# Designing a nanobody against a DUF2442 protein

The target is a DUF2442 domain-containing protein from Cyanobacteriota, possibly a single domain of it.

Target sequence: MSSMVVKQILSWQIPPDVPNLPANLMSGAIVRLTIEFDGHGYCLLVKETNGDYTFSEWHASLKTAEKRATQLFSPKGRDWETVGLQ

The site spans strands, neighbouring loops and a helix. The binder is a nanobody with three variable loops, CDR1 to CDR3.

Starting nanobody: QVQLVESGGGLVQAGGSLRLSCAASGFTSDNDVMHWYRQAPGKEREWVAAINAGDGSLHYADSVKGRFTISRDNAKNTVYLQMNSLKPEDTAVYYCNVEIFYSPDDYDEYWGQGTQVTVSA

Here is the predicted structure of the unmutated complex.
């Protein structure tokens, strides 16, 4: 069973005041955020567009994956594009 | 009151194997997810593997697929990470983490103290 993107922000520019921003990611950097459903849960994937930052984390619920993305990168609920909803 | 205690770390040569344990106490739930994370010096903590008590499913980061196996002994409330074909880049402090869900949106999270794994070239 292949994974399926359910939420994404294809081009997220890191704001200047993100608390607890990962040390190897700079404000103003552009990342792609995706959340993929794998049949059992949700994988938060983050990749810097023009750099080396990558991140992956599995979560049992969509809300925990979204909360984690907000904690690290500051997108809000309205910033996500919903993809592949059933 | 929730405690997670990791053990089984050590020094091993590349290509070798180790088995980590995470003994959990202070909660009773079949609606929890247990994770392994690791943190190498100078790097941020990265997720390694998860086991969902609810449906029994297992999940792995791409960097460890095929080499690491997560498992759980429910009678002992203990999660294991079997690490095979170890590489120097697997060197890190390995942390156990649990998410205990009361509802899909309401959970508590706990961390262990970590156990050091060192893989020599």
């Amino acid at each position: 069973m292949s994974s399926m993107v359910v939420k994404q922000i294809l081009s997220w520019q890191i704001p200047p005041d993100v608390p607890n921003l990962p040390a190897n990611l700079m404000s103003g950097a552009i990342v792609r955020l995706t959340i993929e459903f794998d049949g059992h849960g949700y994988c938060l994937l983050v990749k810097e567009t023009n750099g080396d930052y990558t991140f992956s984390e599995w979560h049992a619920s969509l809300k925990t994956a979204e909360k984690r993305a907000t904690q690290l990168f500051s997108p809000k609920g309205r910033d996500w594009e919903t993809v592949g909803l059933q | 009151q929730v405690q997670l205690v990791e053990s089984g770390g050590g020094l091993v040569q590349a290509g070798g194997s180790l088995r980590l344990s995470c003994a959990a106490s202070g909660f009773t739930s079949d609606n929890d997810v247990m994770h392994w994370y690791r943190q190498a010096p100078g790097k941020e903590r990265e997720w390694v593997a998860a086991i969902n008590a609810g449906d029994g499913s297992l999940h792995y980061a791409d960097s460890v697929k095929g080499r690491f196996t997560i498992s759980r002994d429910n009678a002992k409330n203990t999660v294991y990470l079997q690490m095979n074909s170890l590489k120097p880049e697997d060197t890190a402090v390995y942390y156990c983490n649990v998410e205990i869900f009361y509802s899909p949106d309401d959970y508590d999270e706990y961390w262990g103290q970590g156990t050091q794994v060192t893989v020599s070239a």

Every structure and binding effect described here is calculated, not measured. Numbering is sequential along each chain, not an antibody scheme. Target residues are marked as such; all others are the binder's. Each variant is compared with the baseline, the best design so far.

## CDR2 and CDR3 at the edges of the site

Problem: Asn52 in CDR2 grazes target Trp58 and Ala60, and Asp105 in CDR3 packs against target Lys63. What do Asn52Leu and Asp105Gly do?

Solution: Predicted affinity decreases. The variant cannot be placed confidently on the target, though glycine plausibly sacrifices a favorable charge beside the lysine.

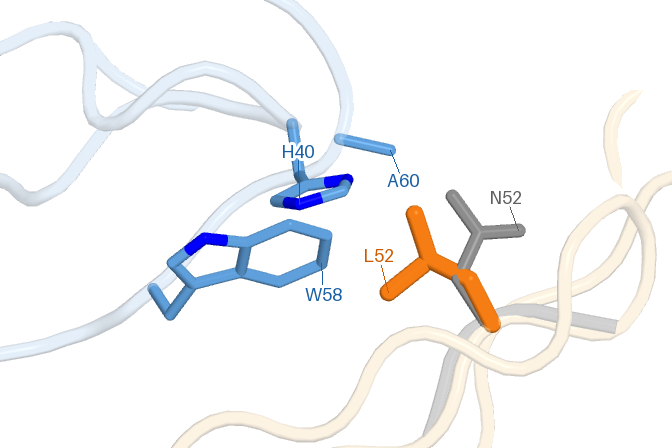
Asn52Leu overlaid on the baseline pose near target His40, Trp58 and Ala60, with the old side chain gray, the new one orange and target residues blue. The close-ups each come from a single predicted structure, whose polar contacts are dashed; the text goes by what most predictions agree on, which may be fewer bonds.

Problem: Ser57 in CDR2 rests against target His40. How does Ser57Arg fare alongside Asp105Gly?

Solution: This is a poorer predicted binder, with no reliable pose. Arginine may be too long here, but the loss of Asp105 could equally be responsible.

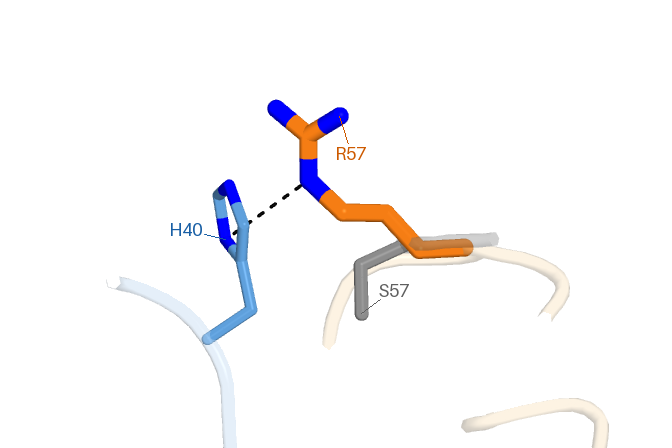
Ser57Arg beside target His40.

Problem: Tyr107 in CDR3 packs against target Thr64. What follows from Tyr107Gln, with Ser57Phe beside target His40?

Solution: The predicted effect is negative. The pose is uncertain, so crowding by phenylalanine and loss of tyrosine packing are only possibilities.

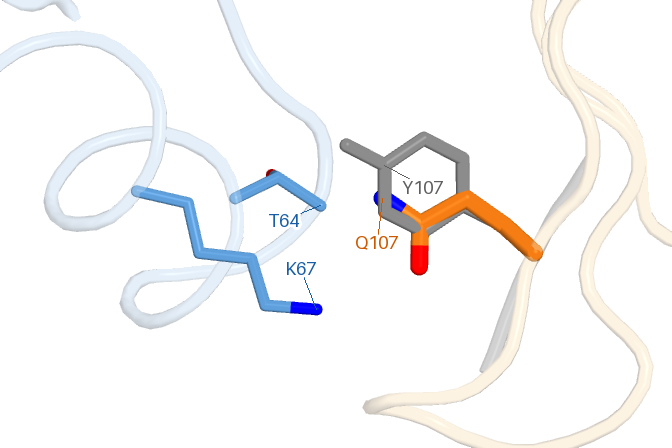
Tyr107Gln overlaid on the baseline pose near target Thr64 and Lys67.

Problem: Asp55 in CDR2 hydrogen-bonds to target His40. What happens with Asp55Arg and Tyr107Phe, which removes the hydroxyl from the ring on target Thr64?

Solution: Predicted binding is reduced, and no dependable pose emerges. Arginine cannot accept a hydrogen bond as aspartate does, which may contribute.

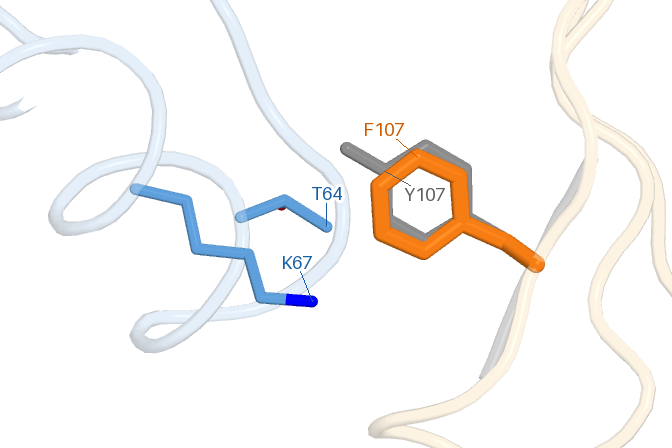
Tyr107Phe overlaid on the baseline pose near target Thr64 and Lys67.

## CDR3 along the target helix

Problem: Ser103 has no steady target contact, while Tyr107 lies on target Thr64. What do Ser103Asp and Tyr107Glu bring?

Solution: Predicted affinity increases greatly, and both replacements enter the baseline. Glu107 keeps the packing, hydrogen-bonds to target Thr64 and forms a salt bridge with target Lys67. Asp103 makes no steady contact. Elsewhere, Glu109 pairs with target Arg68 and Glu99 hydrogen-bonds to target His59. An acidic loop probably suits this basic helix, though neither replacement is tested alone.

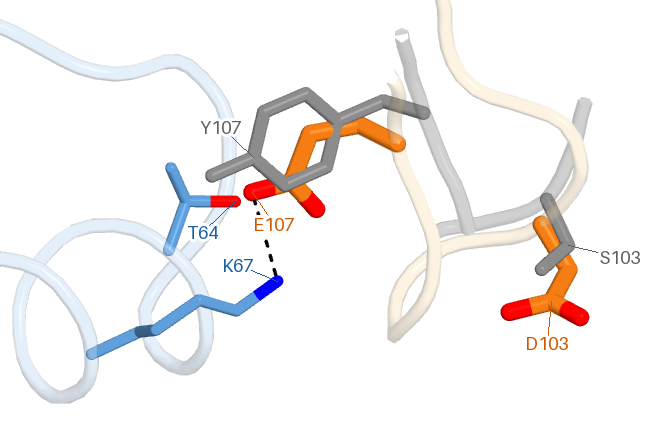
Tyr107Glu and Ser103Asp, with target Thr64 and Lys67.

Problem: Glu99 bonds to target His59, and the backbone of Pro104 to target Ser61. How do Glu99Gln and Pro104Asp fare?

Solution: The pair is predicted to be strongly deleterious. Both hydrogen bonds vanish, and Gln99 only brushes target Thr64. Glu107 loses its hold on that threonine, although Asp105 gains a salt bridge with target Lys63. The loop seems to shift.

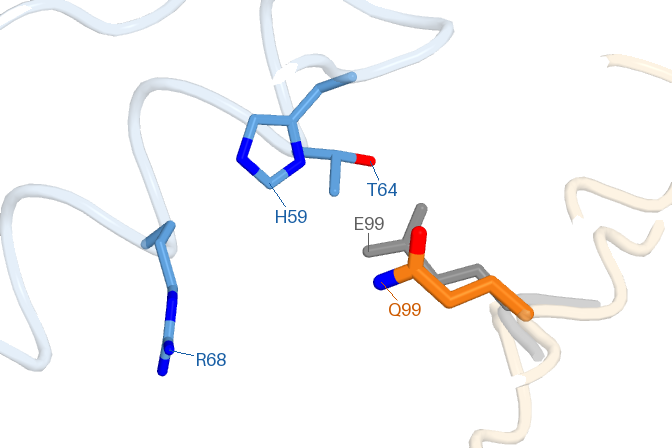
Glu99Gln near target His59, Thr64 and Arg68.

Problem: Glu99 bonds to target His59, and Glu107 to target Thr64 and Lys67. What is the effect of Glu99Val and Glu107Tyr?

Solution: Predicted binding is sharply reduced. Val99 finds no steady partner, and Tyr107 packs against target Thr64 and Lys67 without the polar bonds. The Glu109 salt bridge also goes. Removing acidic groups probably weakens attraction to the helix.

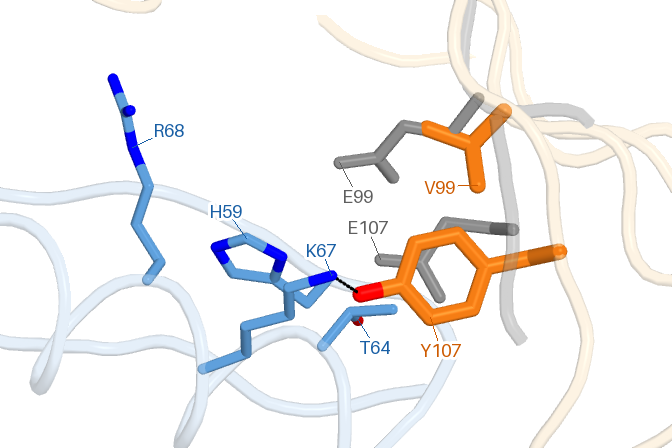
Glu107Tyr and Glu99Val, with target His59, Thr64, Lys67 and Arg68.

Problem: Pro104 bonds to target Ser61, and Glu107 to target Thr64 and Lys67. What if Pro104Asp and Glu107Tyr are combined?

Solution: The result is a much poorer predicted binder. Asp104 hardly reaches target Ser61, Tyr107 keeps only the threonine packing, and Glu99 loses its hydrogen bond. A new salt bridge from Asp105 to target Lys63 apparently cannot compensate.

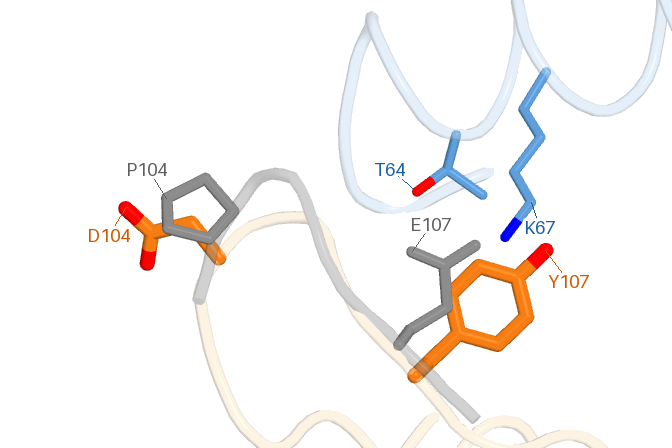
Glu107Tyr and Pro104Asp, with target Thr64 and Lys67.

## CDR1 and CDR2 around the target strand

Problem: In CDR1, Asp32 has no steady contact, and His35 lies at the fringe of target Trp58 and His59. What do Asp32Tyr and His35Lys do?

Solution: Predicted binding is improved, and both are carried forward. Lys35 hydrogen-bonds to the backbone of target Trp58, while Tyr32 has no steady partner. The long, flexible lysine may reach where histidine cannot, although the pairing leaves credit uncertain. Some contacts lapse, including the Glu99 hydrogen bond.

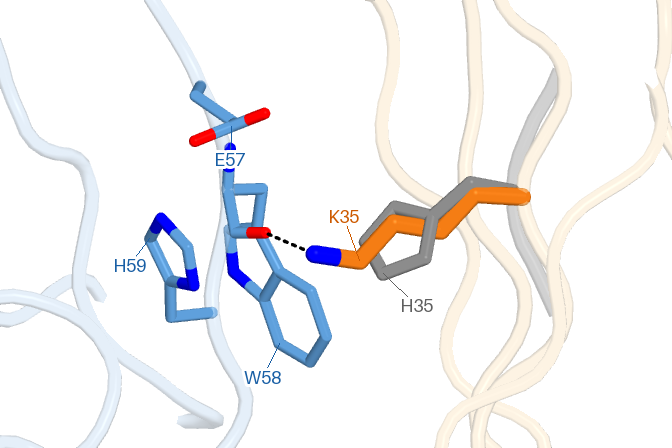
His35Lys beside target Glu57, Trp58 and His59.

Problem: Asn52 skims target Trp58 and Ala60. The binder's His59, in CDR2, packs against target His40 and Trp58 and hydrogen-bonds to the latter. How do Asn52Arg and His59Val fare?

Solution: Predicted affinity decreases steeply, and the pose is unreliable. Valine has neither a ring nor a polar side chain, so it probably cannot stand in for histidine; arginine may add crowding.

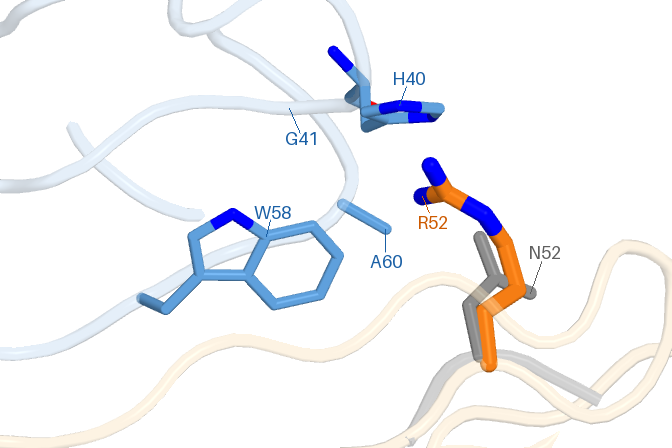
Asn52Arg overlaid on the baseline pose near target His40, Gly41, Trp58 and Ala60.

Problem: Lys35 bonds to the backbone of target Trp58, and Glu107 pairs with target Lys67. What follows from Lys35Thr and Glu107Gln?

Solution: The predicted effect is strongly negative, with no trustworthy pose. Threonine is probably too short for the backbone bond, and glutamine cannot form a salt bridge.

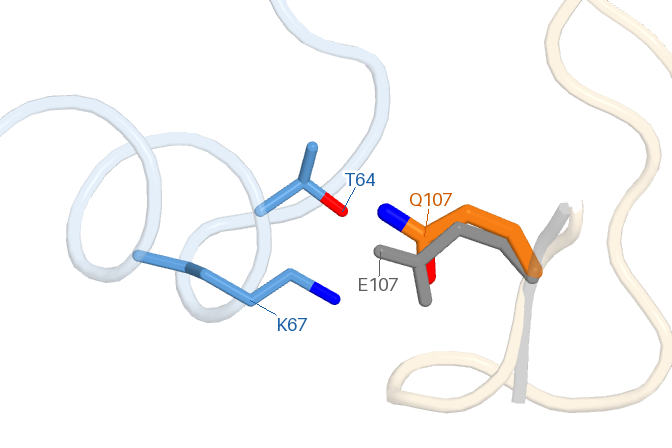
Glu107Gln overlaid on the baseline pose near target Thr64 and Lys67.

Problem: Phe101 in CDR3 packs against target Ala60. What does Phe101Tyr do together with Lys35Ile, at the backbone contact with target Trp58?

Solution: This variant is a far poorer predicted binder and cannot be positioned confidently. Isoleucine's side chain cannot hydrogen-bond, a plausible cause, while the added tyrosine hydroxyl cannot be judged separately.

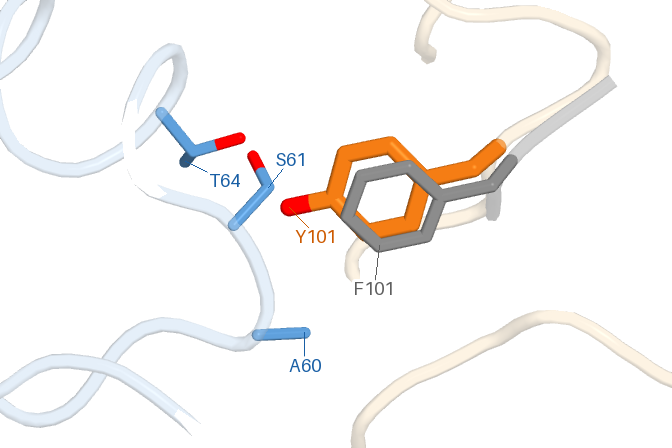
Phe101Tyr overlaid on the baseline pose near target Ala60, Ser61 and Thr64.

## CDR3 beside the helix and its preceding loop

Problem: In the current baseline, Pro104 has no steady contact and Glu107 pairs with target Lys67. What do Pro104Asp and Glu107Tyr do here?

Solution: Predicted affinity increases, and both join the baseline. Tyr107 packs against target Thr64, and Asp104 just grazes target Ser61. Asp106 takes over the salt bridge with target Lys67, Asp105 hydrogen-bonds to target Ser61, and framework Glu44 bonds to the backbone of target Ala23.

The same pair was predicted to be strongly deleterious before Tyr32 and Lys35 arrived. With them present, Pro104 and Glu107 have fewer bonds to lose, which may explain the reversal.

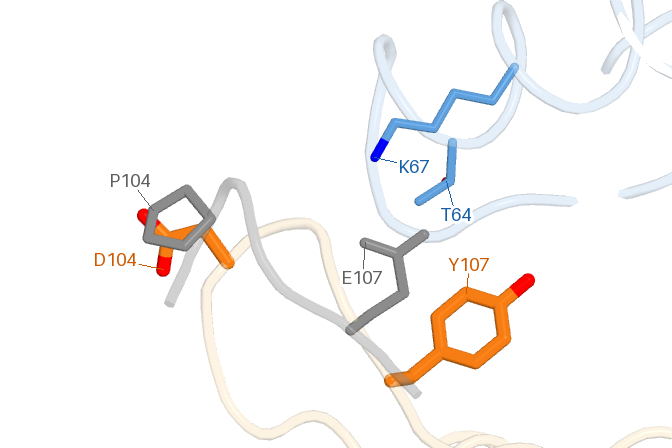
Glu107Tyr and Pro104Asp, with target Thr64 and Lys67.

## The surroundings of target Trp58 and His40

Problem: Val33 in CDR1 packs against target Trp58. The binder's His59 hydrogen-bonds to target Asp38 and Trp58 and packs against target His40 and Trp58. What do Val33Ile and His59Phe change?

Solution: Predicted binding is greatly reduced, leaving the pose in doubt. Phenylalanine keeps a ring but lacks hydrogen-bonding nitrogens, and isoleucine may crowd the tryptophan.

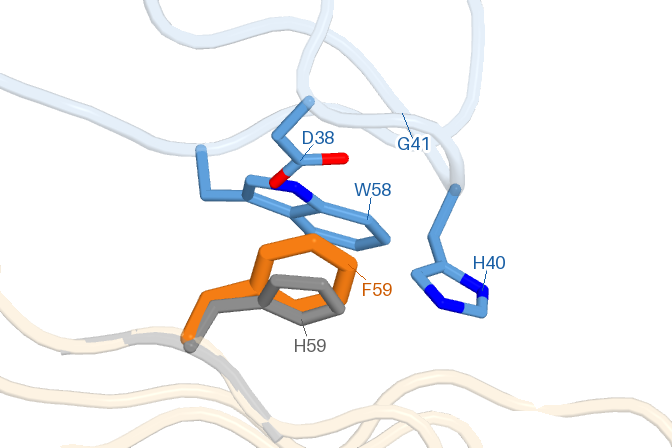
His59Phe overlaid on the baseline pose near target Asp38, His40, Gly41 and Trp58.

Problem: Lys35 bonds to the backbone of target Trp58, while Tyr102 in CDR3 has no steady contact. How do Lys35His and Tyr102Leu fare?

Solution: They are predicted to be highly deleterious. His35 only brushes the tryptophan, and Leu102 has no steady partner. The links from Asp105 to target Ser61 and Asp106 to target Lys67 also disappear, suggesting that CDR3 is disturbed.

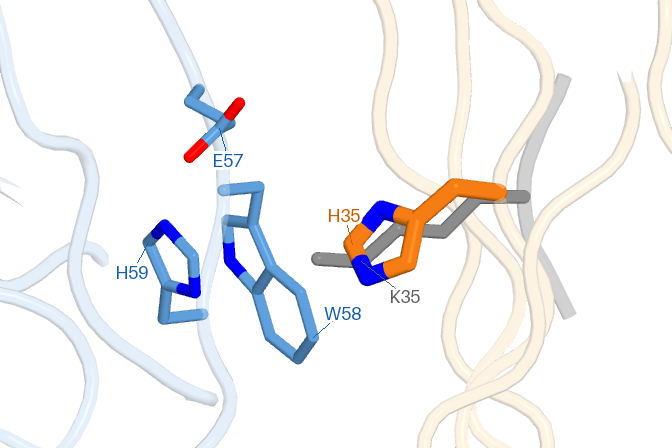
Lys35His beside target Glu57, Trp58 and His59.

Problem: Lys35 and the binder's His59 both hydrogen-bond to target Trp58. What results from Lys35Tyr and His59Glu?

Solution: The predicted effect is large and negative, and no convincing pose is found. Tyrosine may be too bulky, and glutamate could be repelled by target Asp38.

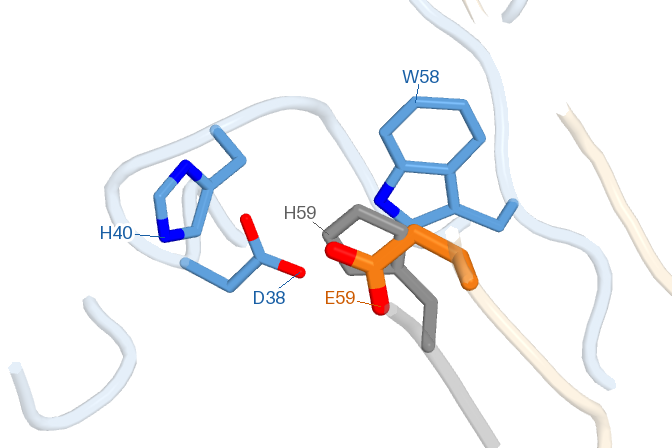
His59Glu overlaid on the baseline pose near target Asp38, His40 and Trp58.

Problem: Ser57 touches target His40, and Asp106 pairs with target Lys67. What do Ser57Thr and Asp106Arg do?

Solution: Predicted affinity decreases. Thr57 preserves the packing, but Arg106 has no steady contact, and hydrogen bonds to target Ala23, Asp38 and Ser61 are lost. Glu44 now meets target Tyr53. Reversing the charge beside a lysine is a likely cause.

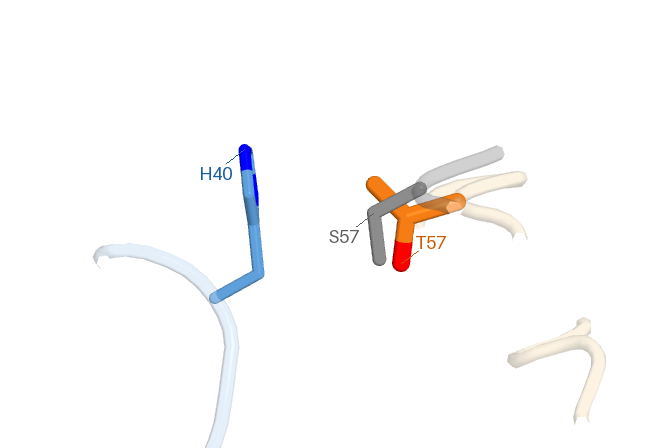
Ser57Thr beside target His40.

Problem: With Lys35 bonded to target Trp58 and Tyr102 lacking steady contact, what happens with Lys35His and Tyr102Ile?

Solution: Predicted binding is much reduced. His35 again loses the backbone bond, Ile102 makes no steady contact, and Asp105 lets go of target Ser61. This supports a role for lysine, though Tyr102 could matter by shaping its loop.

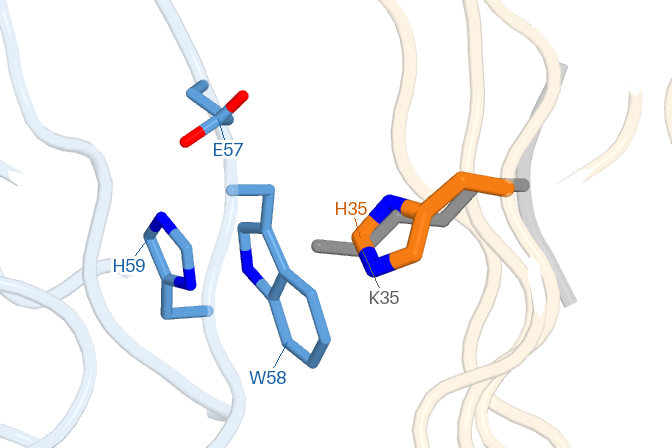
Lys35His with target Glu57, Trp58 and His59.

## The face of the helix

Problem: Asp105 bonds to target Ser61 and forms a salt bridge with target Lys63, while Tyr107 packs against target Thr64. How do Asp105Glu and Tyr107Trp fare?

Solution: Predicted binding is essentially unchanged, so the baseline stays. Glu105 keeps the salt bridge but loses the serine bond, and Trp107 spreads across target Lys63, Thr64 and Lys67. The Asp106 salt bridge and hydrogen bonds to target Ala23 and Asp38 go, so broader packing may simply offset lost polar contacts.

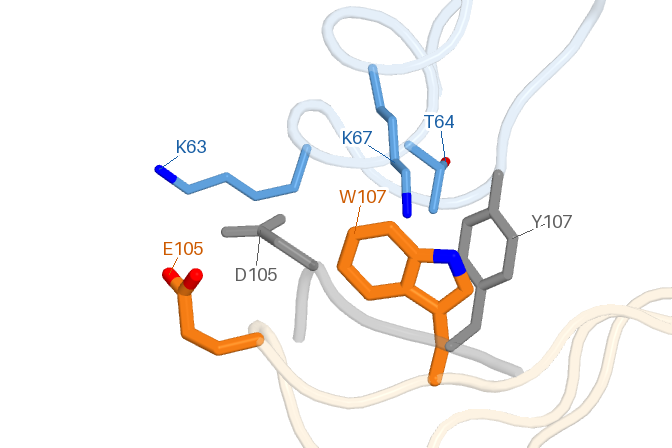
Asp105Glu and Tyr107Trp beside target Lys63, Thr64 and Lys67, with the old binder overlaid on the new pose.

## What this target wants

The best design carries Asp32Tyr, His35Lys, Ser103Asp and Pro104Asp, with position 107 back at tyrosine. It is a far better predicted binder than the start, and its interface is modelled with confidence.

Final nanobody: QVQLVESGGGLVQAGGSLRLSCAASGFTSDNYVMKWYRQAPGKEREWVAAINAGDGSLHYADSVKGRFTISRDNAKNTVYLQMNSLKPEDTAVYYCNVEIFYDDDDYDEYWGQGTQVTVSA

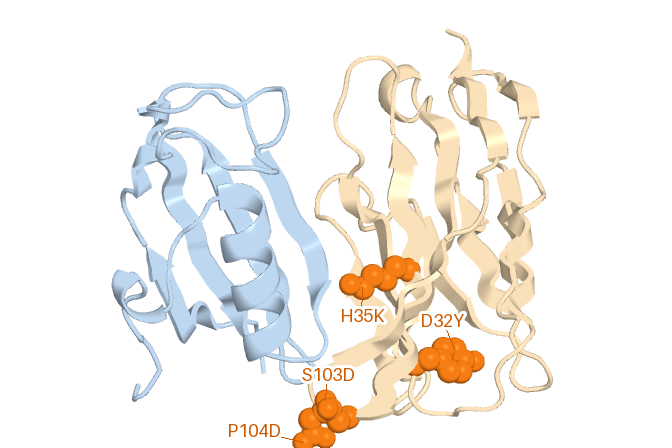
The final complex, with the target pale blue, the binder pale orange and side chains that differ from the start as orange spheres.

The predictions favor surrounding target Trp58 with packing from Val33 and framework Trp47, a long hydrogen-bond donor at 35, and a polar ring at binder position 59, which also reaches target Asp38. Beside target His40, they favor keeping Asp55 and a small residue at 57. Framework Tyr37 and Glu44, neither of them varied, bond to target Glu57 and Ala23.

Along the helix, the predictions favor acidic side chains at 105 and 106, facing target Lys63 and Lys67. Position 107 can offer an aromatic ring to target Thr64 or a glutamate to target Lys67, depending on the rest of the binder.

They disfavor variants that replace Lys35 or the binder's His59, put large side chains at 52 or 57, or remove the acid at 55, 99, 105 or 106. All replacements come in pairs, so these preferences for single positions remain inferences.